# Substitutions in a minibinder against a DUF1353 domain-containing protein

The starting design is a 67-residue minibinder that lays two helices across a largely helical patch of its target, a DUF1353 domain-containing protein. All structures and binding outcomes here are computed, not measured.

Target sequence: MKIDVHKEDDRGNVYTLLEPLEYMGLTIPAGFESDGASVPRFFWQLVFPPGDSKALHAAFVHDYIYRTHPAGWTRADADKAFRELLIAGGIPARRANLAYYGVRWFGGGSWKEGKK

Starting design: SDESEDEDLRFARELREVARDAEELLEEYRRNNPDGEEYEEEIRPYEAFAERLKELAEEIEEREARQ

Predicted starting complex, target first:
């Protein structure tokens, strides 16, 4: 996965996808920007190490699905994918499971703001 | 049946495990950030989250104990 990083005043780091990302039949286009907005801010402080790329793939996929509501994908599907991608990226399963319950509990507002 | 009861009790144990993990992280956060009200307001929803997971686990356990 090739990305570019830039800082925005009130969002912190914003990651831009430099080439398409394939996941389970989804093609996330080059140019897609992710700032982890679909994940509660506290979880970025405690669950995911700063400066570590382990969660980036999961964050891109989760943000994309939350913002675009791709056909055939529910919020529950996105949250399960988030957990699996965290584990695949090297986040311990215990922490990935905590993050999963976090987005299940807190993610409804972000999902509603993403409309198709 | 016993299989459905086992599934519910496994789920209750998972909820308690997630709540414990969240509480440990919150405790660590407080030790590293002895700041005042601002940090408390930021973490209060996560405390409620952990407490609610424990409440759900208790509801499941109590329901299974009555059967």
């Amino acid at each position: 996965m090739k990305i570019d990083v830039h800082k925005e005043d009130d969002r912190g780091n914003v990651y831009t996808l430099l080439e398409p990302l394939e996941y389970m039949g989804l093609t996330i286009p080059a140019g897609f920007e992710s700032d982890g907005a679909s994940v509660p801010r506290f979880f970025w402080q405690l669950v995911f190490p700063p400066g570590d790329s382990k969660a980036l793939h999961a964050a891109f996929v989760h943000d994309y699905i939350y913002r675009t509501h791709p056909a055939g994908w529910t919020r529950a599907d996105a949250d399960k994918a988030f957990r699996e991608l965290l584990i695949a990226g090297g986040i311990p399963a215990r922490r990935a499971n905590l993050a999963y319950y976090g987005v299940r509990w807190f993610g409804g507002g972000s999902w509603k703001e993403g409309k198709k | 049946s016993d299989e459905s009861e086992d599934e519910d009790l496994r789920f209750a144990r998972e909820l308690r495990e997630v709540a414990r993990d969240a509480e440990e992280l919150l405790e660590e956060y407080r030790r590293n950030n002895p700041d005042g009200e601002e940090y408390e307001e930021e973490i209060r929803p996560y405390e409620a989250f952990a407490e609610r997971l424990k409440e759900l686990a208790e509801e499941i356990e109590e329901r299974e104990a009555r059967q």

On binder helix 1, Phe11, Leu15 and Val18 gather around target Tyr101, while Asp21 and Glu24 face target Arg94 and Arg95. On helix 2, Tyr46 and Phe49 cover target Phe42, Phe43, Trp105 and Phe106.

Each design is compared with the template, the best design so far, initially this one. Residues belong to the binder unless marked as the target's.

## V18A and Y46M

With V18A and Y46M, predicted affinity is far lower. Val18 touches target Leu98 and Tyr101 in the template, and Tyr46 lies among the target's phenylalanines. The design has no reliable pose, perhaps because both helices give up packing surface.

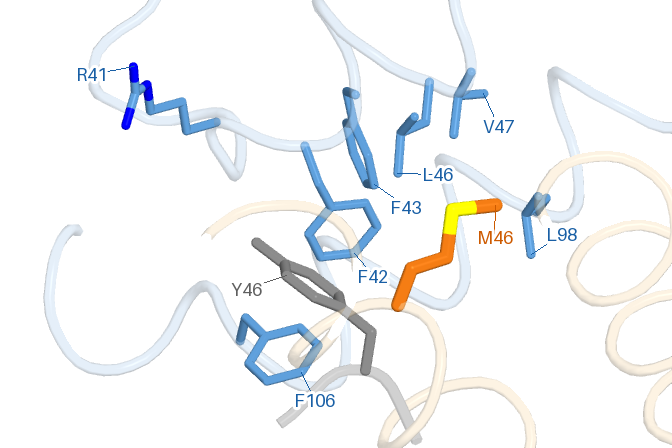
Y46M near target Phe42, Phe43 and Phe106, with the old side chain gray, the new orange and target residues blue. Dashes in these pictures mark polar contacts in a single prediction; the text goes by what most predictions agree on, which may be fewer bonds.

## Y46M and R52K

Pairing Y46M with R52K is inferior by the score. Met46 keeps target Phe42 and Phe43 and adds target Leu46, but loses the target's Pro40, Phe106 and Phe42 backbone hydrogen bond. Lys52 still meets target Trp105, so the missing tyrosine seems the likelier cost, though Asp21 also loses a salt bridge.

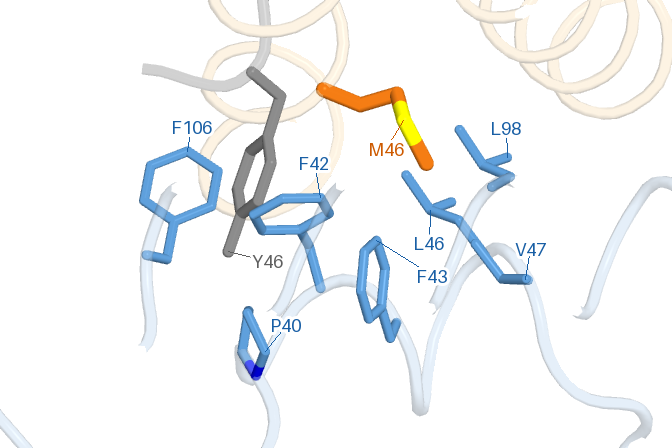
Y46M among target Pro40, Phe42, Phe43 and Phe106.

## E17G and E42N

Predicted affinity is lower with E17G and E42N. Glu17 has no steady partner and Glu42 only grazes target Arg41, so contacts do not explain why the pose becomes uncertain. Glycine may destabilize helix 1.

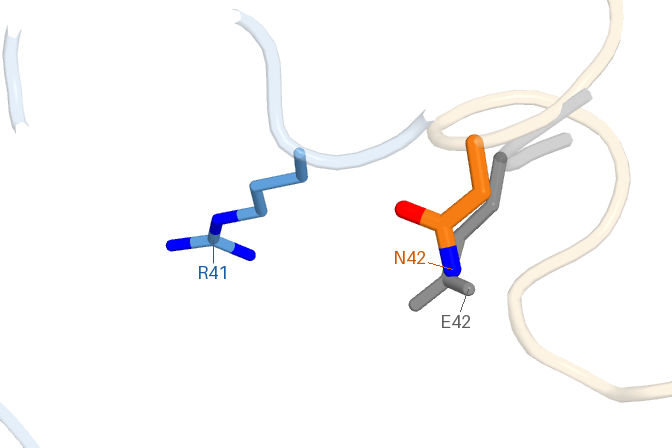
E42N beside target Arg41.

## V18A and D21E

V18A with D21E is far inferior by the score, and its placement is unresolved. Alanine offers less surface to target Leu98 and Tyr101, while the longer glutamate may fit poorly where Asp21 bridges target Arg94 and Arg95.

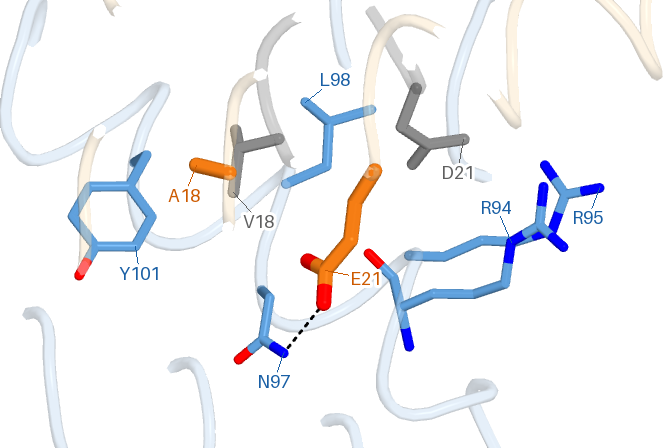
D21E and V18A facing target Arg94, Arg95, Leu98 and Tyr101.

## D21E and I43F

D21E and I43F give lower predicted affinity. Glu21 keeps the salt bridge to target Arg95 but loses the one to target Arg94, suggesting that length matters as well as charge. At binder position 43, the new ring contacts target Leu46 instead of target Phe42. Either change could be responsible.

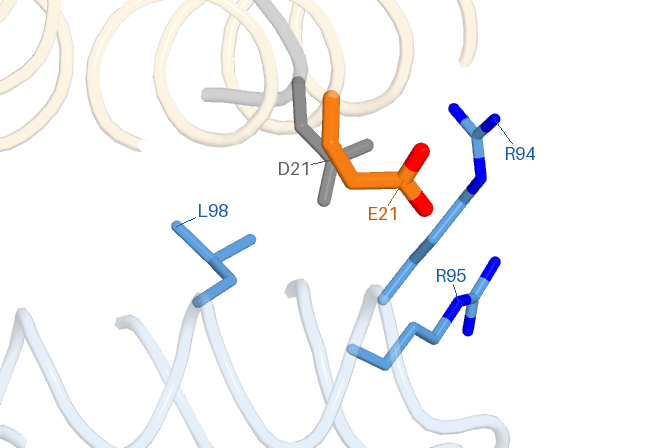
D21E with target Arg94, Arg95 and Leu98.

## D21N and E42D

For D21N with E42D, predicted affinity is far lower, and no dependable pose emerges. Asparagine has aspartate's size but cannot form its salt bridges with the target's arginines. That probably matters more than shortening the peripheral Glu42.

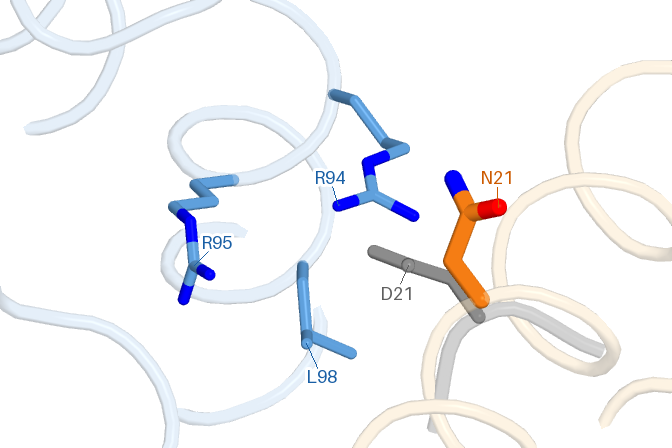
D21N opposite target Arg94 and Arg95.

## E14D and E24Y

The E14D and E24Y design is far inferior by the score. In the template, Glu14 hydrogen-bonds to target Asn97 and Tyr101, and Glu24 pairs with target Arg94. Aspartate may fall short and tyrosine lacks the charge, but the new pose is too uncertain to check.

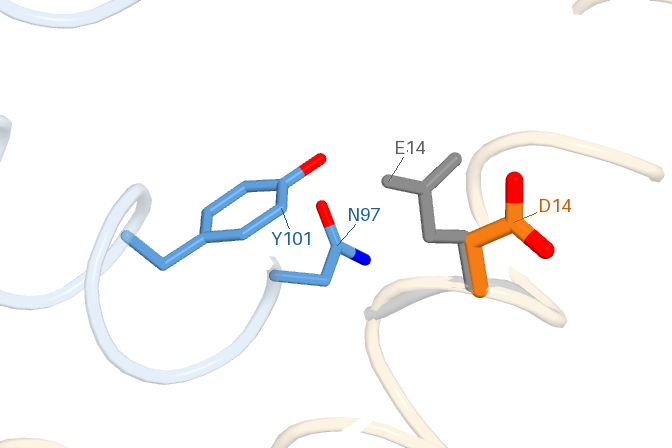
E14D overlaid on the template's pose, near target Asn97 and Tyr101.

## L26D and Y29L

L26D and Y29L leave predicted affinity far lower, without a clear binding mode. Both original residues lie against target Phe42, and Tyr29 also reaches target Leu46. A carboxylate is probably costly on this greasy surface, and leucine has less reach than tyrosine.

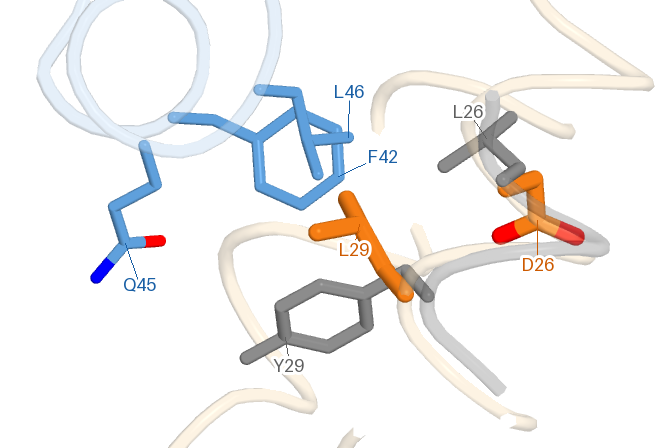
Y29L and L26D overlaid on the template's pose, by target Phe42 and Leu46.

## L25W and Y29L

By the score, L25W with Y29L is far inferior. Leu25 fits against target Val47 and Arg95, where tryptophan may be too bulky, and the Tyr29 ring is again missing. No trustworthy pose is available to separate the effects.

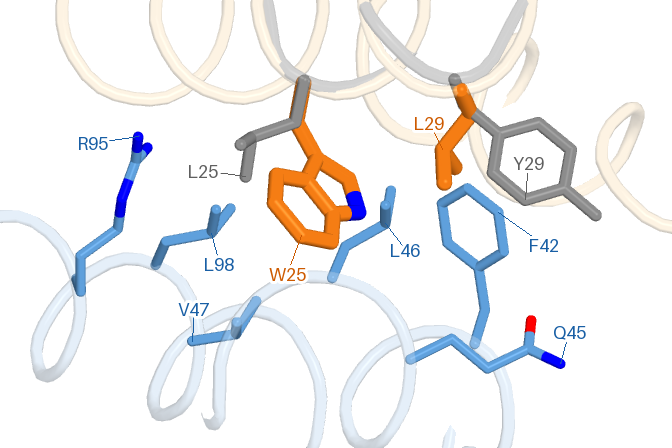
L25W and Y29L overlaid on the template's pose, by target Phe42, Val47 and Arg95.

## V18A and A22L

Predicted affinity is higher with V18A and A22L, and both enter the template. Ala18 retains target Leu98 and Tyr101, while Leu22 packs against target Leu98, which Ala22 hardly reaches. Leu53 gains target Tyr101, though Glu14 loses target Asn97 and Tyr29 loses target Leu46. Since V18A fares badly in its earlier pairings, the leucine one turn away plausibly makes up the missing bulk.

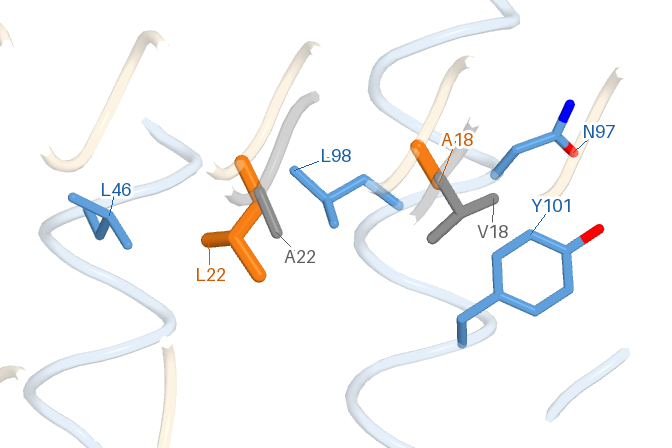
V18A and A22L against target Leu98 and Tyr101.

## L15N and L25Y

L15N with L25Y is far inferior to the new template by the score, and cannot be placed reliably. Leu15 covers target Tyr101, and Leu25 sits among target Leu46, Val47 and Arg95. Asparagine is probably too polar for the first site, and tyrosine too large for the second.

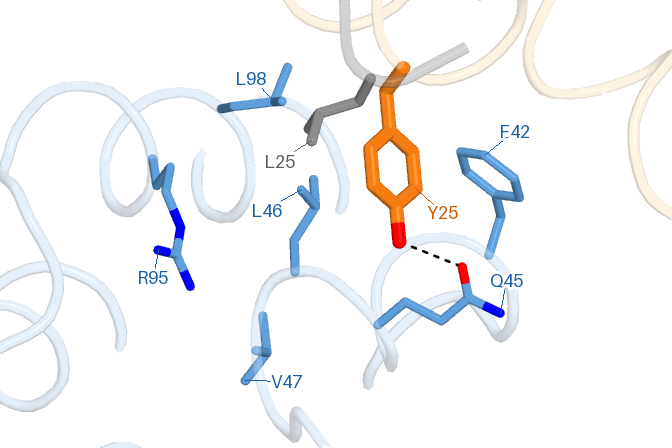
L25Y near target Leu46, Val47 and Arg95.

## A18S and Y46M

With A18S and Y46M, predicted affinity is far lower and the pose is uncertain. Serine brings a hydroxyl to a nonpolar contact with target Leu98 and Tyr101. Methionine again removes the ring that meets target Phe42, Phe43 and Phe106, which looks like a recurring liability.

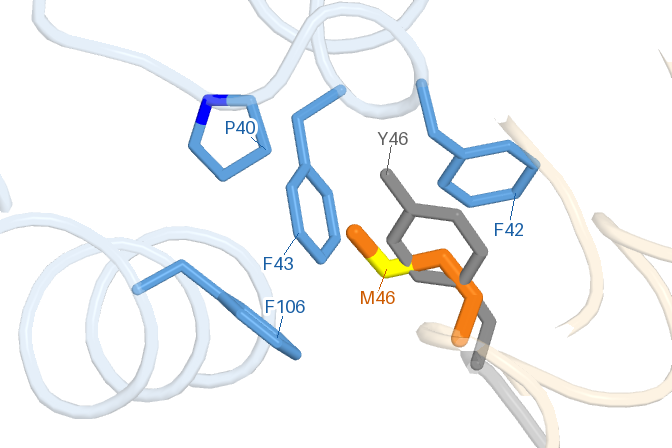
Y46M beside target Phe42, Phe43 and Phe106.

## A18V and Y46F

A18V and Y46F leave predicted affinity essentially unchanged, so the template stays. Phe46 keeps the target's phenylalanines and adds target Pro40, suggesting that the ring matters more than the hydroxyl. Val18 has the same partners as Ala18. Elsewhere, gains and losses may cancel: Glu14 regains target Asn97, for instance, while Asp21 and Leu22 leave target Leu98.

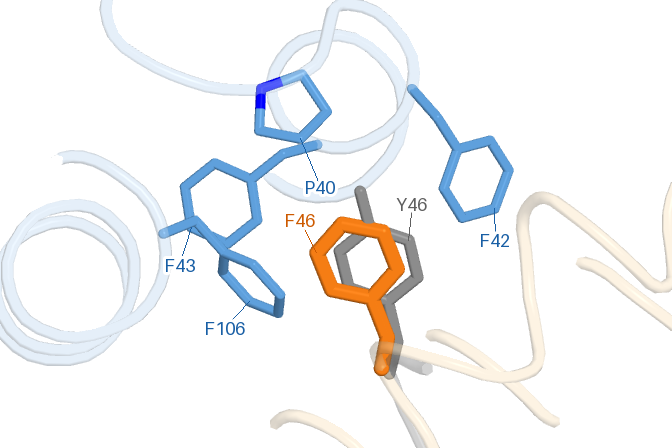
Y46F with target Pro40, Phe42, Phe43 and Phe106.

## D21G and F49A

D21G plus F49A is far inferior by the score, with no settled pose. Glycine removes the salt bridge to target Arg95, and alanine removes a ring spanning target Tyr101, Gly102, Trp105 and Phe106. Either loss could be serious.

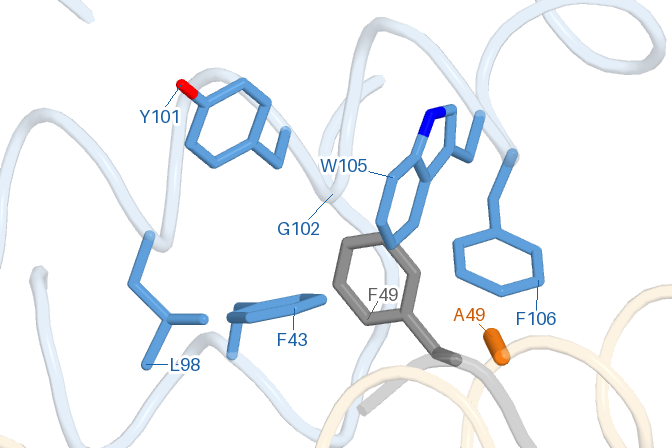
F49A facing target Tyr101, Gly102, Trp105 and Phe106.

## L25K and Y46F

Predicted affinity is far lower for L25K with Y46F, and placement is unreliable. Because Phe46 is tolerated alongside A18V, suspicion falls on Lys25, which would put a positive charge beside target Arg95 and the nonpolar target Leu46 and Val47.

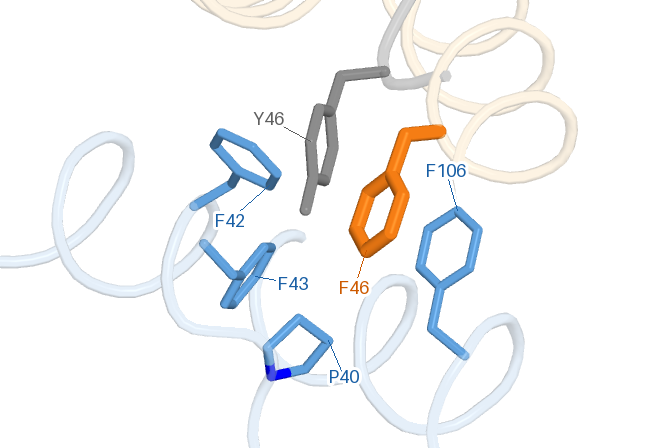
Y46F near target Phe42, Phe43 and Phe106.

## D21I and R52D

D21I with R52D is inferior by the score. Ile21 touches target Arg94 but gives up target Leu98 and the salt bridge to target Arg95. Asp52 scarcely reaches target Trp105, against which the longer arginine rests. Glu17 now pairs with target Arg94, but Arg20 also comes close to that like charge.

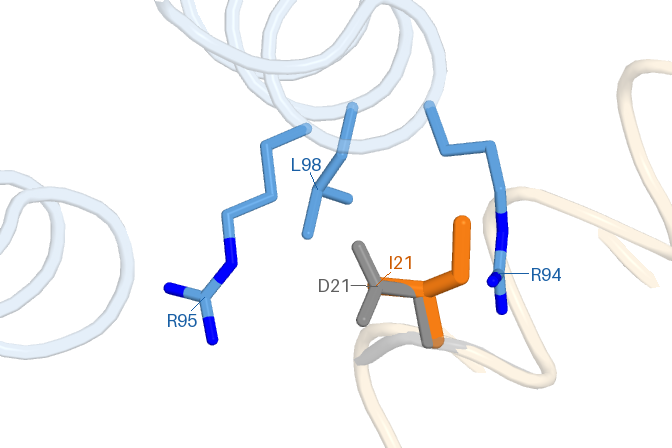
D21I beside target Arg94, Arg95 and Leu98.

## Y29R and R52V

Y29R and R52V give far lower predicted affinity and no well-defined pose. Arginine replaces the ring on target Phe42 with a flexible, charged chain, and valine is probably too short to cover target Trp105 as Arg52 does.

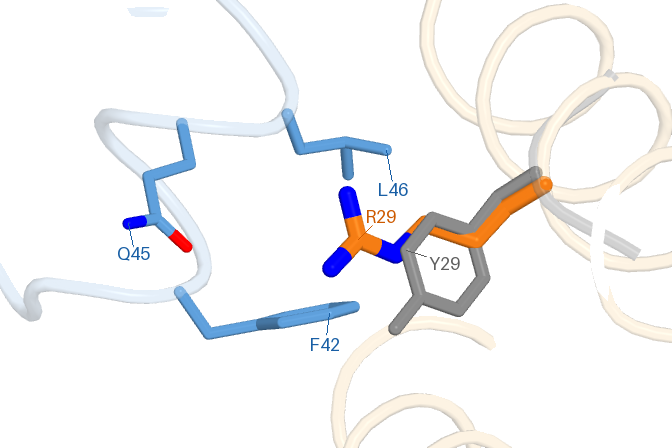
Y29R overlaid on the template's pose, near target Phe42 and Leu46.

## R20E and P45R

With R20E and P45R, predicted affinity is far higher, and both are kept. Arg45 lies against target Phe106, which Pro45 only brushes in the template, and Tyr39 and Ile43 gain target Phe42. Replacing proline may steady helix 2 and allow a cation–π interaction. Arg20 has no steady contact and Glu20 only skims target Arg94, but an acid should suit that basic patch. Neither substitution can be credited alone.

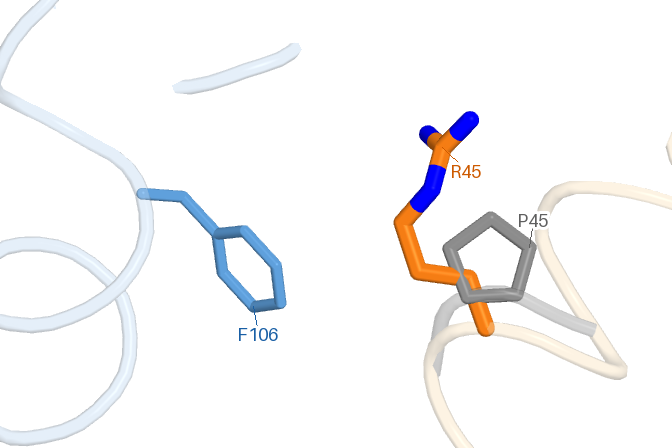
P45R beside target Phe106.

## The resulting design and what this target wants

The best design carries V18A, R20E, A22L and P45R. Its predicted affinity is far higher than the starting design's, and its interface is modelled with confidence.

Final design: SDESEDEDLRFARELREAAEDLEELLEEYRRNNPDGEEYEEEIRRYEAFAERLKELAEEIEEREARQ

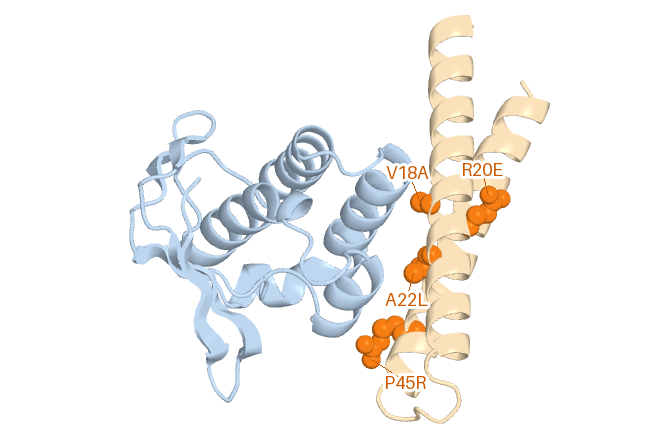
The final complex, with the target pale blue, the binder pale orange and substituted side chains as orange spheres.

The predictions favor a hydrophobic interface with an acidic edge, although paired substitutions make each position's preference an inference. On helix 2, they favor rings at 46 (tyrosine or phenylalanine) and 49 against the target's aromatic cluster, flanked by arginines at 45 and 52 on target Phe106 and Trp105.

On helix 1, they favor leucines at 15, 22, 25 and 26, tyrosine at 29, and a small nonpolar residue at 18, where alanine scores well only alongside Leu22. Facing target Arg94 and Arg95, they favor acids, especially Asp21, with glutamates at 17, 20 and 24.

They disfavor polar or charged replacements in helix 1's hydrophobic face, bulky rings at 25, glycine within that helix, and loss of the aromatic side chains at 29, 46 or 49.